Designing an antibody against a HicB family antitoxin

How does an antibody hold a surface where flexible, positively charged side chains lie beside nonpolar ones and stretches of exposed backbone? That is the problem at this site on a type II toxin-antitoxin system HicB family antitoxin from Longimicrobium sp. None of these binders has been made or tested; structures and outcomes alike are computed.

Target sequence: MIYRDYTASYEFDADDGVLHGRVEGIRDIVTFEAERVEDLEREFQISVDVYLEHCARKGREPNRPGEQRKRAAS

Starting antibody Fv: VH: QVQLQESGGGLVQPRGSLKLSCAASGFTFSDSHMNWVRQAPGKGLEWVARILTKSFNYATYYADSVRDRFTISRDDSQSMLYLQMNNLKTEDTGIYYCVREITDFIFDYWGQGTTLTVSS VL: DIQLTQSPSSLAVSAGEKVTMNCKSSQNLFESFDRQNGLAWYRQKPGQSPKLLIYWASTRESGVPDRFTGSGSGTDFTLTISSVQAEDLAVYYCKQLVGPATFGGGTKLEIK

Modelled complex:
């Protein structure tokens, strides 16, 4: 799955009984859940949109695949 | 080596105006969000205003107590931060700090401050 | 708005003693996207500007002595100074990192 340059993986979580997805290749934690495989892409896209809105509100650059969040030297 | 130097404070009558400046050096000014924080005599710290970088369209934010009276601005080519203050009130009296924000509202470097006194 | 309440408002201790001060937030400060509690601690020595001590609740800023420890999560946070020194005379402020900046009212530390 690809959305706005993000990719994700998913797996069945036997403990919860649901499909757990995670956005890959980033340091920040962006996750989503679905009860059915047909809902995964929608939940993935929502999770990315919520993450990007959060970053914009904070004035923070969103973490992208292959990047690390940085703190400038003081 | 990071330096923030505020200037422009002074004595002003109520309803008057004043513009504060902050000269920045020792870091890439254009990469940092910038803030003003004030401290009334013998009191705690109060955030006043925030301005984001160019990549966030220089978005500005204000405390409710100063909204519509104060304007934060920046000049990245000269590494300067400004605070235009209009319709000043006695409760605006205090030390005004120029503050660098490194990420996520972390205020990691503060200037020495400049003092504003609003008195009749 | 996120309100921060610090306690005690002031205290006095002898050099070498352990000091604990508290900051309570009106809202949960944990941010799941980066798994960080959005709280910082600042020290303001007499006649000086504030200086950052701790961010993300427990991460010491570079150059801050090991005797300063931040702890807590969610709504309840603590700054501990394990062995107070004379230069620790200051007012200590907490500040949230989640939304528009708010500070606690401060805790004044005096050294006997």
């Amino acid at each position: 799955m690809i959305y706005r340059d993000y990719t994700a993986s998913y797996e069945f979580d036997a403990d919860d009984g649901v499909l757990h997805g995670r956005v890959e290749g980033i340091r920040d934690i962006v996750t989503f859940e679905a009860e059915r495989v047909e809902d995964l892409e929608r939940e993935f896209q929502i999770s990315v949109d919520v993450y990007l809105e959060h970053c914009a509100r904070k004035g923070r650059e969103p973490n992208r695949p292959g990047e690390q969040r940085k703190r400038a030297a003081s | 080596q990071v330096q923030l130097q505020e200037s422009g404070g002074g004595l002003v009558q109520p309803r008057g105006s004043l513009k504060l400046s902050c000269a920045a050096s020792g870091f890439t000014f254009s990469d940092s969000h910038m803030n003003w924080v004030r401290q009334a005599p013998g009191k705690g710290l109060e955030w006043v205003a925030r301005i984001l970088t160019k990549s966030f369209n220089y978005a500005t934010y204000y405390a409710d107590s100063v909204r519509d009276r104060f304007t934060i601005s920046r000049d990245d080519s000269q590494s300067m931060l400004y605070l235009q203050m209009n319709n000043l009130k006695t409760e605006d009296t205090g030390i005004y700090y120029c503050v660098r924000e490194i990420t996520d509202f972390i205020f990691d470097y503060w200037g020495q401050g400049t003092t504003l006194t609003v008195s009749s | 708005d996120i309100q921060l309440t610090q306690s005690p408002s002031s205290l006095a201790v002898s050099a070498g003693e352990k000091v604990t001060m508290n900051c309570k937030s009106s809202q949960n400060l944990f941010e799941s996207f980066d798994r960080q509690n959005g709280l910082a601690w600042y020290r303001q020595k007499p006649g000086q500007s504030p200086k950052l001590l701790i961010y993300w609740a427990s991460t010491r800023e570079s150059g801050v002595p090991d005797r300063f420890t931040g702890s807590g999560s969610g709504t309840d946070f603590t700054l501990t100074i394990s062995s107070v020194q004379a230069e620790d005379l200051a007012v200590y402020y907490c500040k949230q990192l989640v939304g528009p900046a708010t500070f606690g009212g401060g805790t004044k530390l005096e050294i006997k």

H: and L: mark the binder's heavy and light chains, each numbered sequentially, and unprefixed residues belong to the target. The site includes a helix bearing Val50, Tyr51, His54 and Lys58, the following loop from Gly59 to Glu61, a stretch from Arg27 to Val30, and the tail ending at Ser74. Each design is made from, and compared with, the best design so far.

Could H:F105I with L:E31N strengthen binding to the target?

Result: Yes, binding is predicted to improve, and both mutations are kept. H:Ile105, in CDR-H3, packs against Lys58 as the phenylalanine did. In CDR-L1, L:Glu31 formed a salt bridge with Lys58, whereas L:Asn31 only brushes it and His54. That bridge is evidently dispensable, but the contacts do not explain the gain.

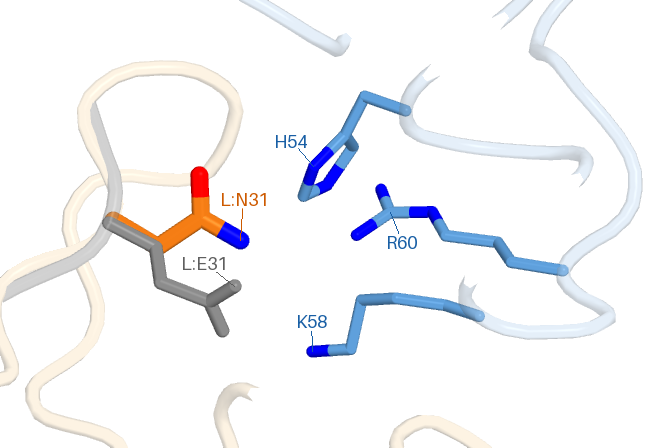
L:E31N beside His54, Lys58 and Arg60, with the old side chain gray, the new one orange and target residues blue. Throughout, dashed lines are the polar contacts of just the one model drawn; a bond that most other predictions lack is treated as absent in the text.

Predict the effect of H:R50W and L:S32D on complex formation.

Result: Complex formation is predicted to be strongly disfavoured. H:Arg50, in CDR-H2, hydrogen-bonds to the backbone of Lys58, while L:Ser32 only grazes Ile29. The variant has no reliable pose. A rigid indole may be unable to replace arginine's long reach, though the new aspartate could also contribute.

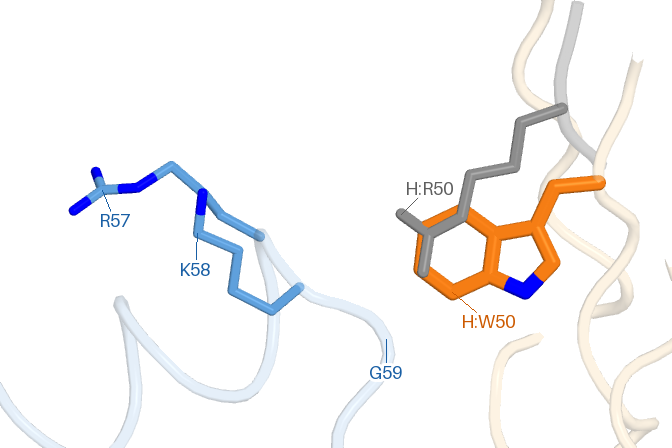
H:R50W near Arg57, Lys58 and Gly59.

Do L:F33V and L:Y55T make the binder stick better?

Result: No, predicted binding is much worse. L:Phe33 lies against Val30, Tyr51 and His54 and makes a backbone-to-backbone hydrogen bond with Ile29. The framework residue L:Tyr55 has no consistent target contact at this stage. The model cannot place the variant with confidence, perhaps because valine is too small to span the ring's patch.

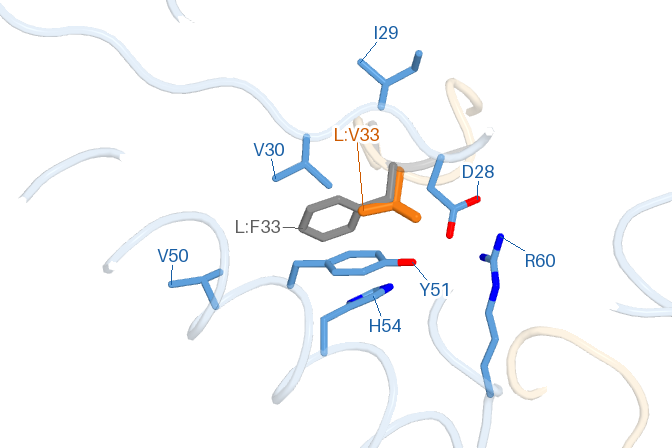
L:F33V with Ile29, Val30, Tyr51 and His54.

Do H:R50E and L:Y55Q improve recognition of the target?

Result: No, predicted recognition worsens sharply, and no dependable pose emerges. Glutamate might seem suited to a basic site, but H:Arg50 bonds to the backbone of Lys58, and a carboxylate cannot donate that hydrogen bond. Replacing L:Tyr55, which makes no lasting contact, could have an indirect cost.

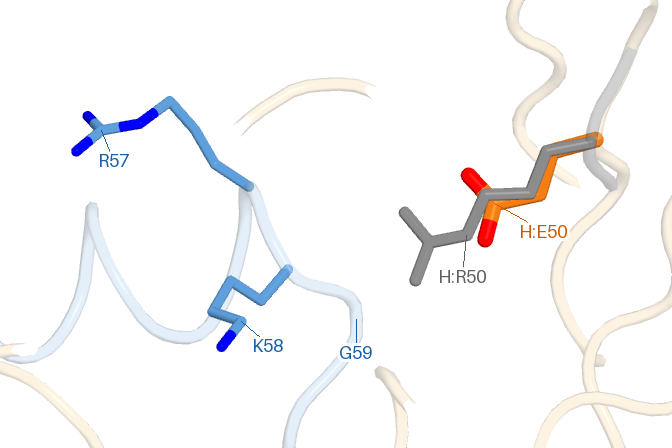
H:R50E overlaid on the earlier pose, near Arg57, Lys58 and Gly59.

Should the design with H:L52V and H:F56Y bind worse than the best design so far?

Result: Yes, it is expected to bind far worse. In CDR-H2, H:Leu52 skims Gly59 and H:Phe56 rests on Gly59, Arg60 and Glu61. The variant's position is uncertain. Shortening one side chain and adding a hydroxyl to the other may upset a close fit against this loop.

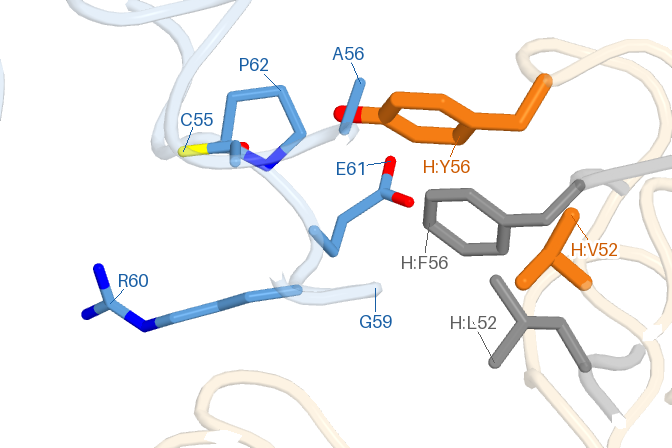
H:F56Y and H:L52V beside Gly59, Arg60 and Glu61.

Could H:R50Y with H:L52R boost binding?

Result: No, the pair is predicted to reduce binding greatly. The mutations remove the arginine that bonds to the Lys58 backbone and put another where leucine lightly met Gly59. No convincing complex forms in the model, suggesting that a nearby arginine is no substitute for one at H:50.

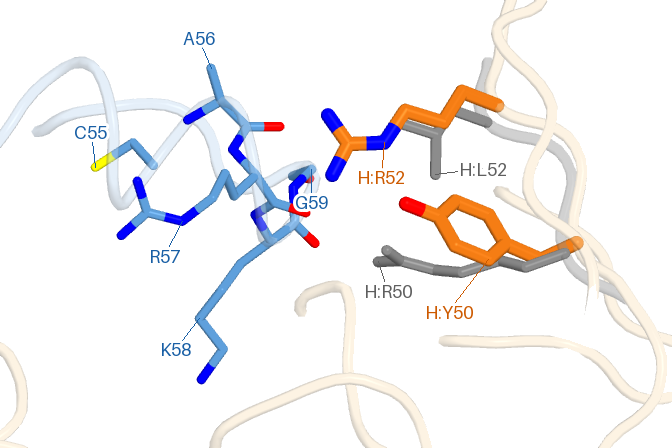
H:L52R and H:R50Y overlaid on the earlier pose, near Lys58 and Gly59.

What do H:F56P and L:V98A do to complex formation?

Result: It is predicted to be heavily disfavoured, with no trustworthy pose. Proline removes the ring covering Gly59 to Glu61 and constrains the CDR-H2 backbone. That seems the likelier cause, since L:Val98 in CDR-L3 has only slight contact with Lys58, but the two effects cannot be separated.

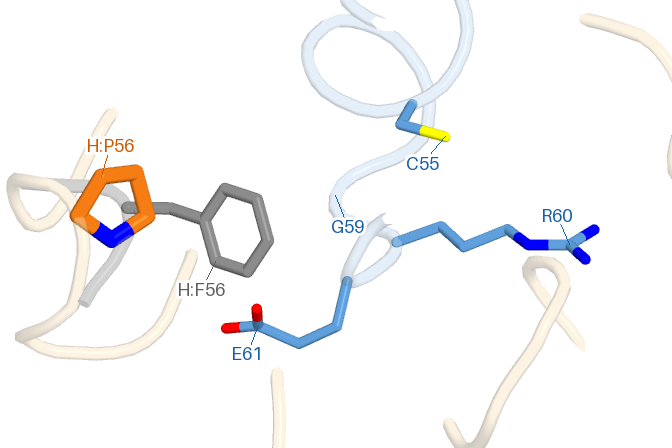
H:F56P overlaid on the earlier pose, beside Gly59, Arg60 and Glu61.

Would H:S32Y and L:Q36R help the binder hold the target?

Result: Yes, predicted binding improves, and both are carried forward. In CDR-H1, H:Ser32 had no regular contact, but the larger H:Tyr32 packs on Ala73. H:His33 and H:Glu101 also gain backbone hydrogen bonds with Ser74, and H:His33 packs against it. L:Gln36 merely brushed Arg69, and L:Arg36 sits near the like-charged Arg27. Securing the tail may outweigh that repulsion, although neither mutation is tried alone.

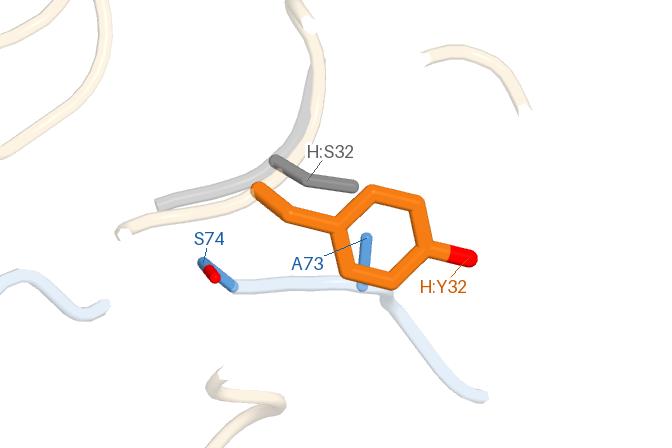
H:S32Y with Ala73 and Ser74.

Do H:F56M and L:R36Q confer better recognition?

Result: No, modelled recognition is much poorer, and the pose becomes unreliable. Restoring L:Gln36 removes the positive charge near Arg27, while methionine replaces the flat ring on Gly59 and Arg60. Earlier designs docked with L:Gln36, so suspicion falls on the flexible methionine.

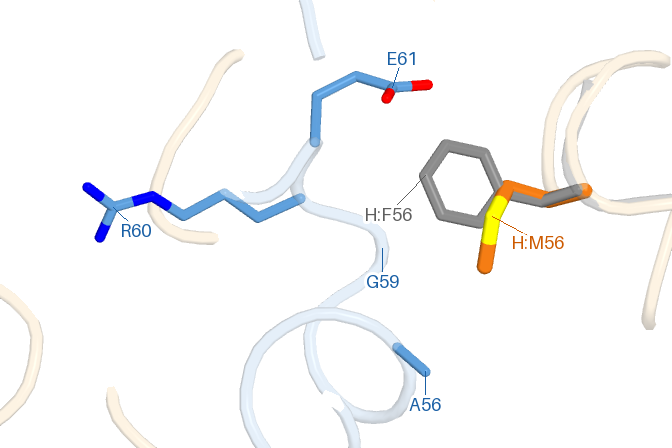
H:F56M overlaid on the earlier pose, beside Gly59, Arg60 and Glu61.

Should H:Y32D with L:F33V bind less well than the best design so far?

Result: Yes, far less well by prediction. Two aromatic rings go, one from Ala73 and the other from Val30, Val50, Tyr51 and His54. No clear binding arrangement remains, plausibly because neither small replacement can cover the same nonpolar surface.

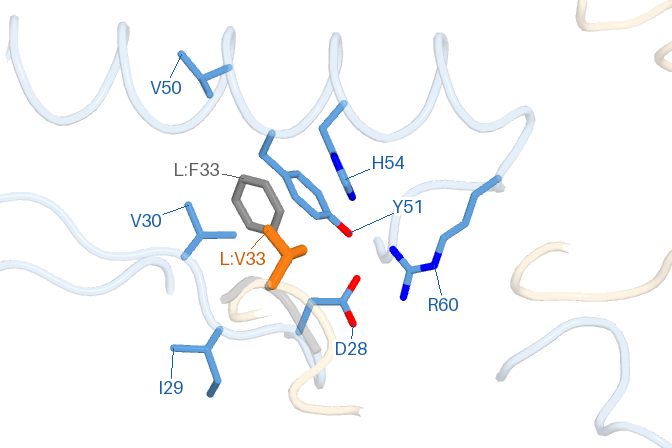
L:F33V with Val30, Val50, Tyr51 and His54.

Could H:Y32D and H:F56N tighten binding?

Result: No, they are expected to weaken it severely. Short polar side chains replace the rings resting on Ala73 and on Gly59 and Arg60, and the model finds no secure placement. Lost packing at both spots is a reasonable explanation.

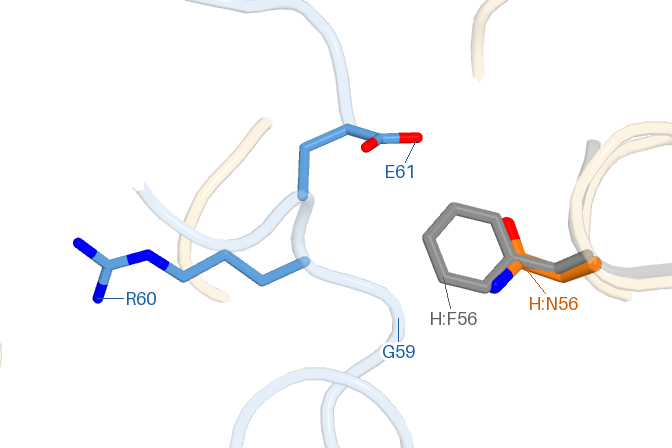
H:F56N overlaid on the earlier pose, near Gly59, Arg60 and Glu61.

Predict how L:F33M and L:L97M affect complex formation.

Result: It is predicted to be strongly disfavoured. L:Met33 keeps the backbone bond with Ile29 and the packing on Tyr51 and His54, but loses Val30 and Val50. L:Met97, in CDR-L3, retains leucine's backbone hydrogen bond to Lys58. Elsewhere, Lys58 loses its salt bridge with H:Asp104 and its packing with H:Ile105, while H:Thr103 gains a bond to the Ala72 backbone. Hydrophobicity alone appears insufficient to preserve the fit.

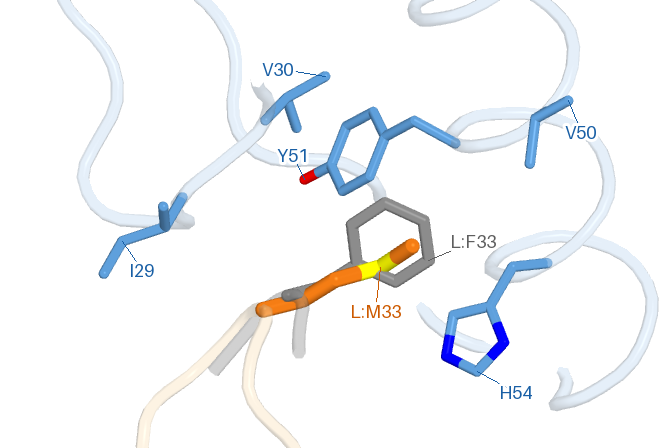
L:F33M among Ile29, Val30, Val50, Tyr51 and His54.

Does the binder stick better with H:F56Y and L:S32A?

Result: No, computed binding is far worse. H:Tyr56 still packs on Gly59, but exchanges phenylalanine's packing on Arg60 for hydrogen bonds to the backbone of Arg60 and Glu61. L:Ala32 grazes Ile29 just as serine did. The new bonds may not repay the cost of stripping water from polar groups, though the contacts hardly explain so large a drop.

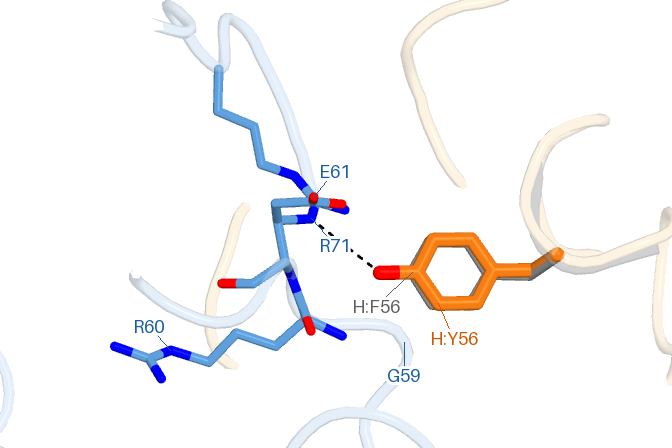
H:F56Y with Gly59, Arg60 and Glu61.

Is recognition improved by L:R35K and L:L97F?

Result: No, it is predicted to worsen greatly, leaving no credible pose. L:Arg35 packs on Ile29 from CDR-L1, and L:Leu97 bonds to Lys58 through its backbone. Phenylalanine has the same backbone atoms, but its bulk might displace them. Lysine may also fit Ile29 less well.

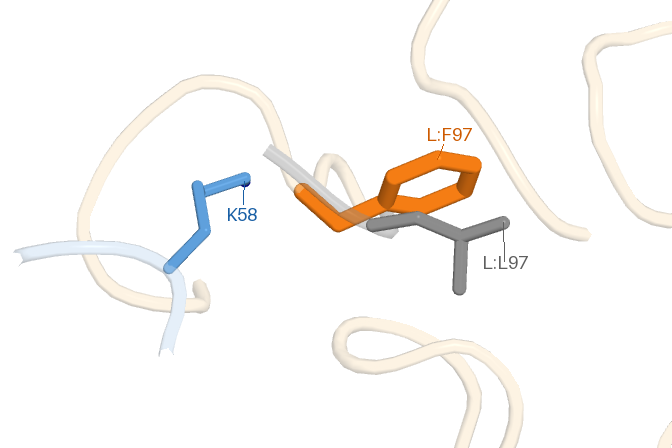
L:L97F beside Lys58.

Should H:R50K with H:I105E bind worse than the best design so far?

Result: Yes, much worse in the model. The arginine's bond to the Lys58 backbone and the isoleucine's packing on that residue both vanish, and neither replacement finds a steady partner. L:Val98 gains a backbone bond to Lys58, but H:Tyr32 loses Ala73, and the bonds from H:His33 and H:Glu101 to Ser74 disappear. Positive charge alone seems inadequate at H:50, and glutamate makes no salt bridge from H:105.

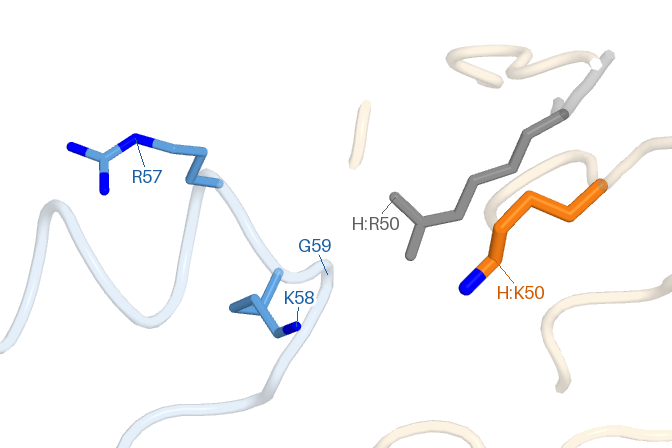
H:R50K near Arg57, Lys58 and Gly59.

Could L:S32T and L:R35L increase binding strength?

Result: Yes, they are predicted to boost binding, and both are retained. L:Thr32 touches Ile29 as lightly as serine did, and L:Leu35 takes over arginine's packing against it. With the partners unchanged, the reason is uncertain. Leucine may suit the nonpolar Ile29 better while removing a positive charge from a basic neighbourhood, but threonine could contribute too.

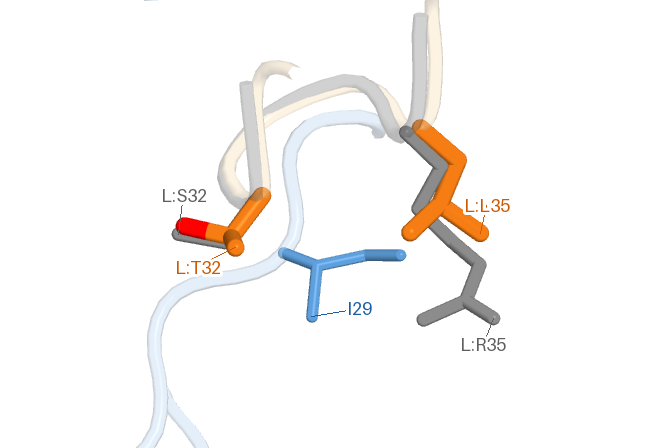
L:R35L and L:S32T beside Ile29.

How do H:T103V and H:D104P influence complex formation?

Result: It is predicted to be greatly disfavoured. In CDR-H3, H:Thr103 brushes Ala72 to Ser74, and H:Asp104 forms salt bridges with Lys58 and Arg60. The variant cannot be docked reliably. Proline cannot pair with either charge and may reshape the loop, making it the more probable cause.

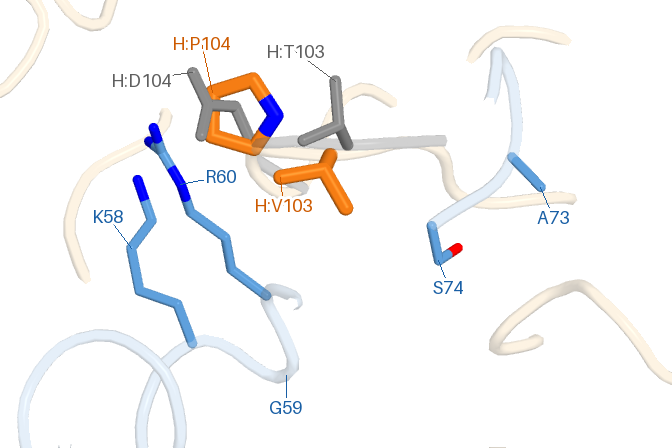
H:T103V and H:D104P overlaid on the earlier pose, with Lys58, Arg60, Ala73 and Ser74.

Do L:N31I and L:F33E give the binder a better grip?

Result: No, predicted binding falls steeply, with no well-defined pose. Isoleucine replaces an asparagine in light contact with His54, Lys58 and Arg60. Glutamate replaces the ring on Val30, Tyr51 and His54, where burying a charge would probably be costly.

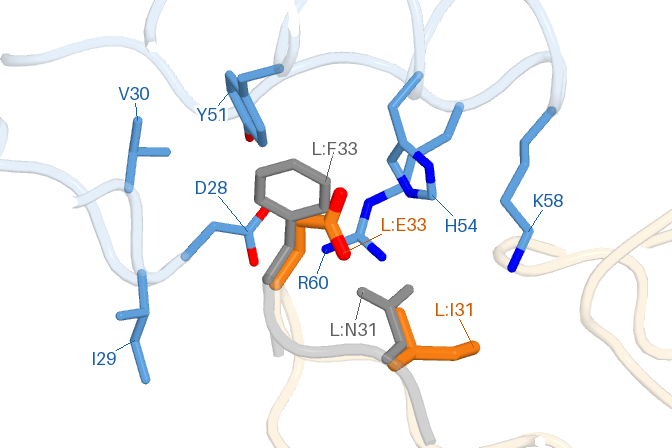
L:F33E and L:N31I overlaid on the earlier pose, with Val30, Tyr51, His54 and Lys58.

The best design overall carries H:S32Y, H:F105I, L:E31N, L:S32T, L:R35L and L:Q36R. It is predicted to bind far better than the starting antibody, with moderate confidence in the modelled interface.

Final sequence: VH: QVQLQESGGGLVQPRGSLKLSCAASGFTFSDYHMNWVRQAPGKGLEWVARILTKSFNYATYYADSVRDRFTISRDDSQSMLYLQMNNLKTEDTGIYYCVREITDIIFDYWGQGTTLTVSS VL: DIQLTQSPSSLAVSAGEKVTMNCKSSQNLFNTFDLRNGLAWYRQKPGQSPKLLIYWASTRESGVPDRFTGSGSGTDFTLTISSVQAEDLAVYYCKQLVGPATFGGGTKLEIK

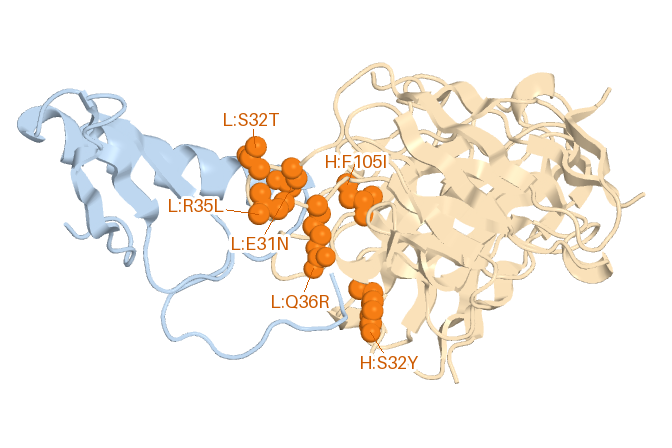
The whole final complex, with the target pale blue, the binder pale orange and side chains that differ from the start as orange spheres.

What, then, does this target want? The predictions favour surrounding Lys58 and its loop with several kinds of chemistry. H:Arg50 and H:His33 hydrogen-bond to the backbone of Lys58 and Gly59 respectively. H:Asp104 pairs with Lys58 and Arg60, and L:Asp34 with Arg60. H:Ile105 offers Lys58 a nonpolar surface, and L:Leu97 bonds to it through the backbone.

They also favour phenylalanine at L:33, against Val30, Tyr51 and His54, and at H:56, over Gly59 to Glu61. Leucine at L:35 beside Ile29 and tyrosine at H:32 on Ala73 both belong to improved designs.

Because mutations come in pairs, individual blame is inferred. Still, the predictions argue against replacing H:Arg50, even with lysine, or either phenylalanine, even with methionine or, at H:56, tyrosine. They likewise discourage proline at H:104 and adding acidic residues simply because the site is basic, since every design that introduces one fares much worse.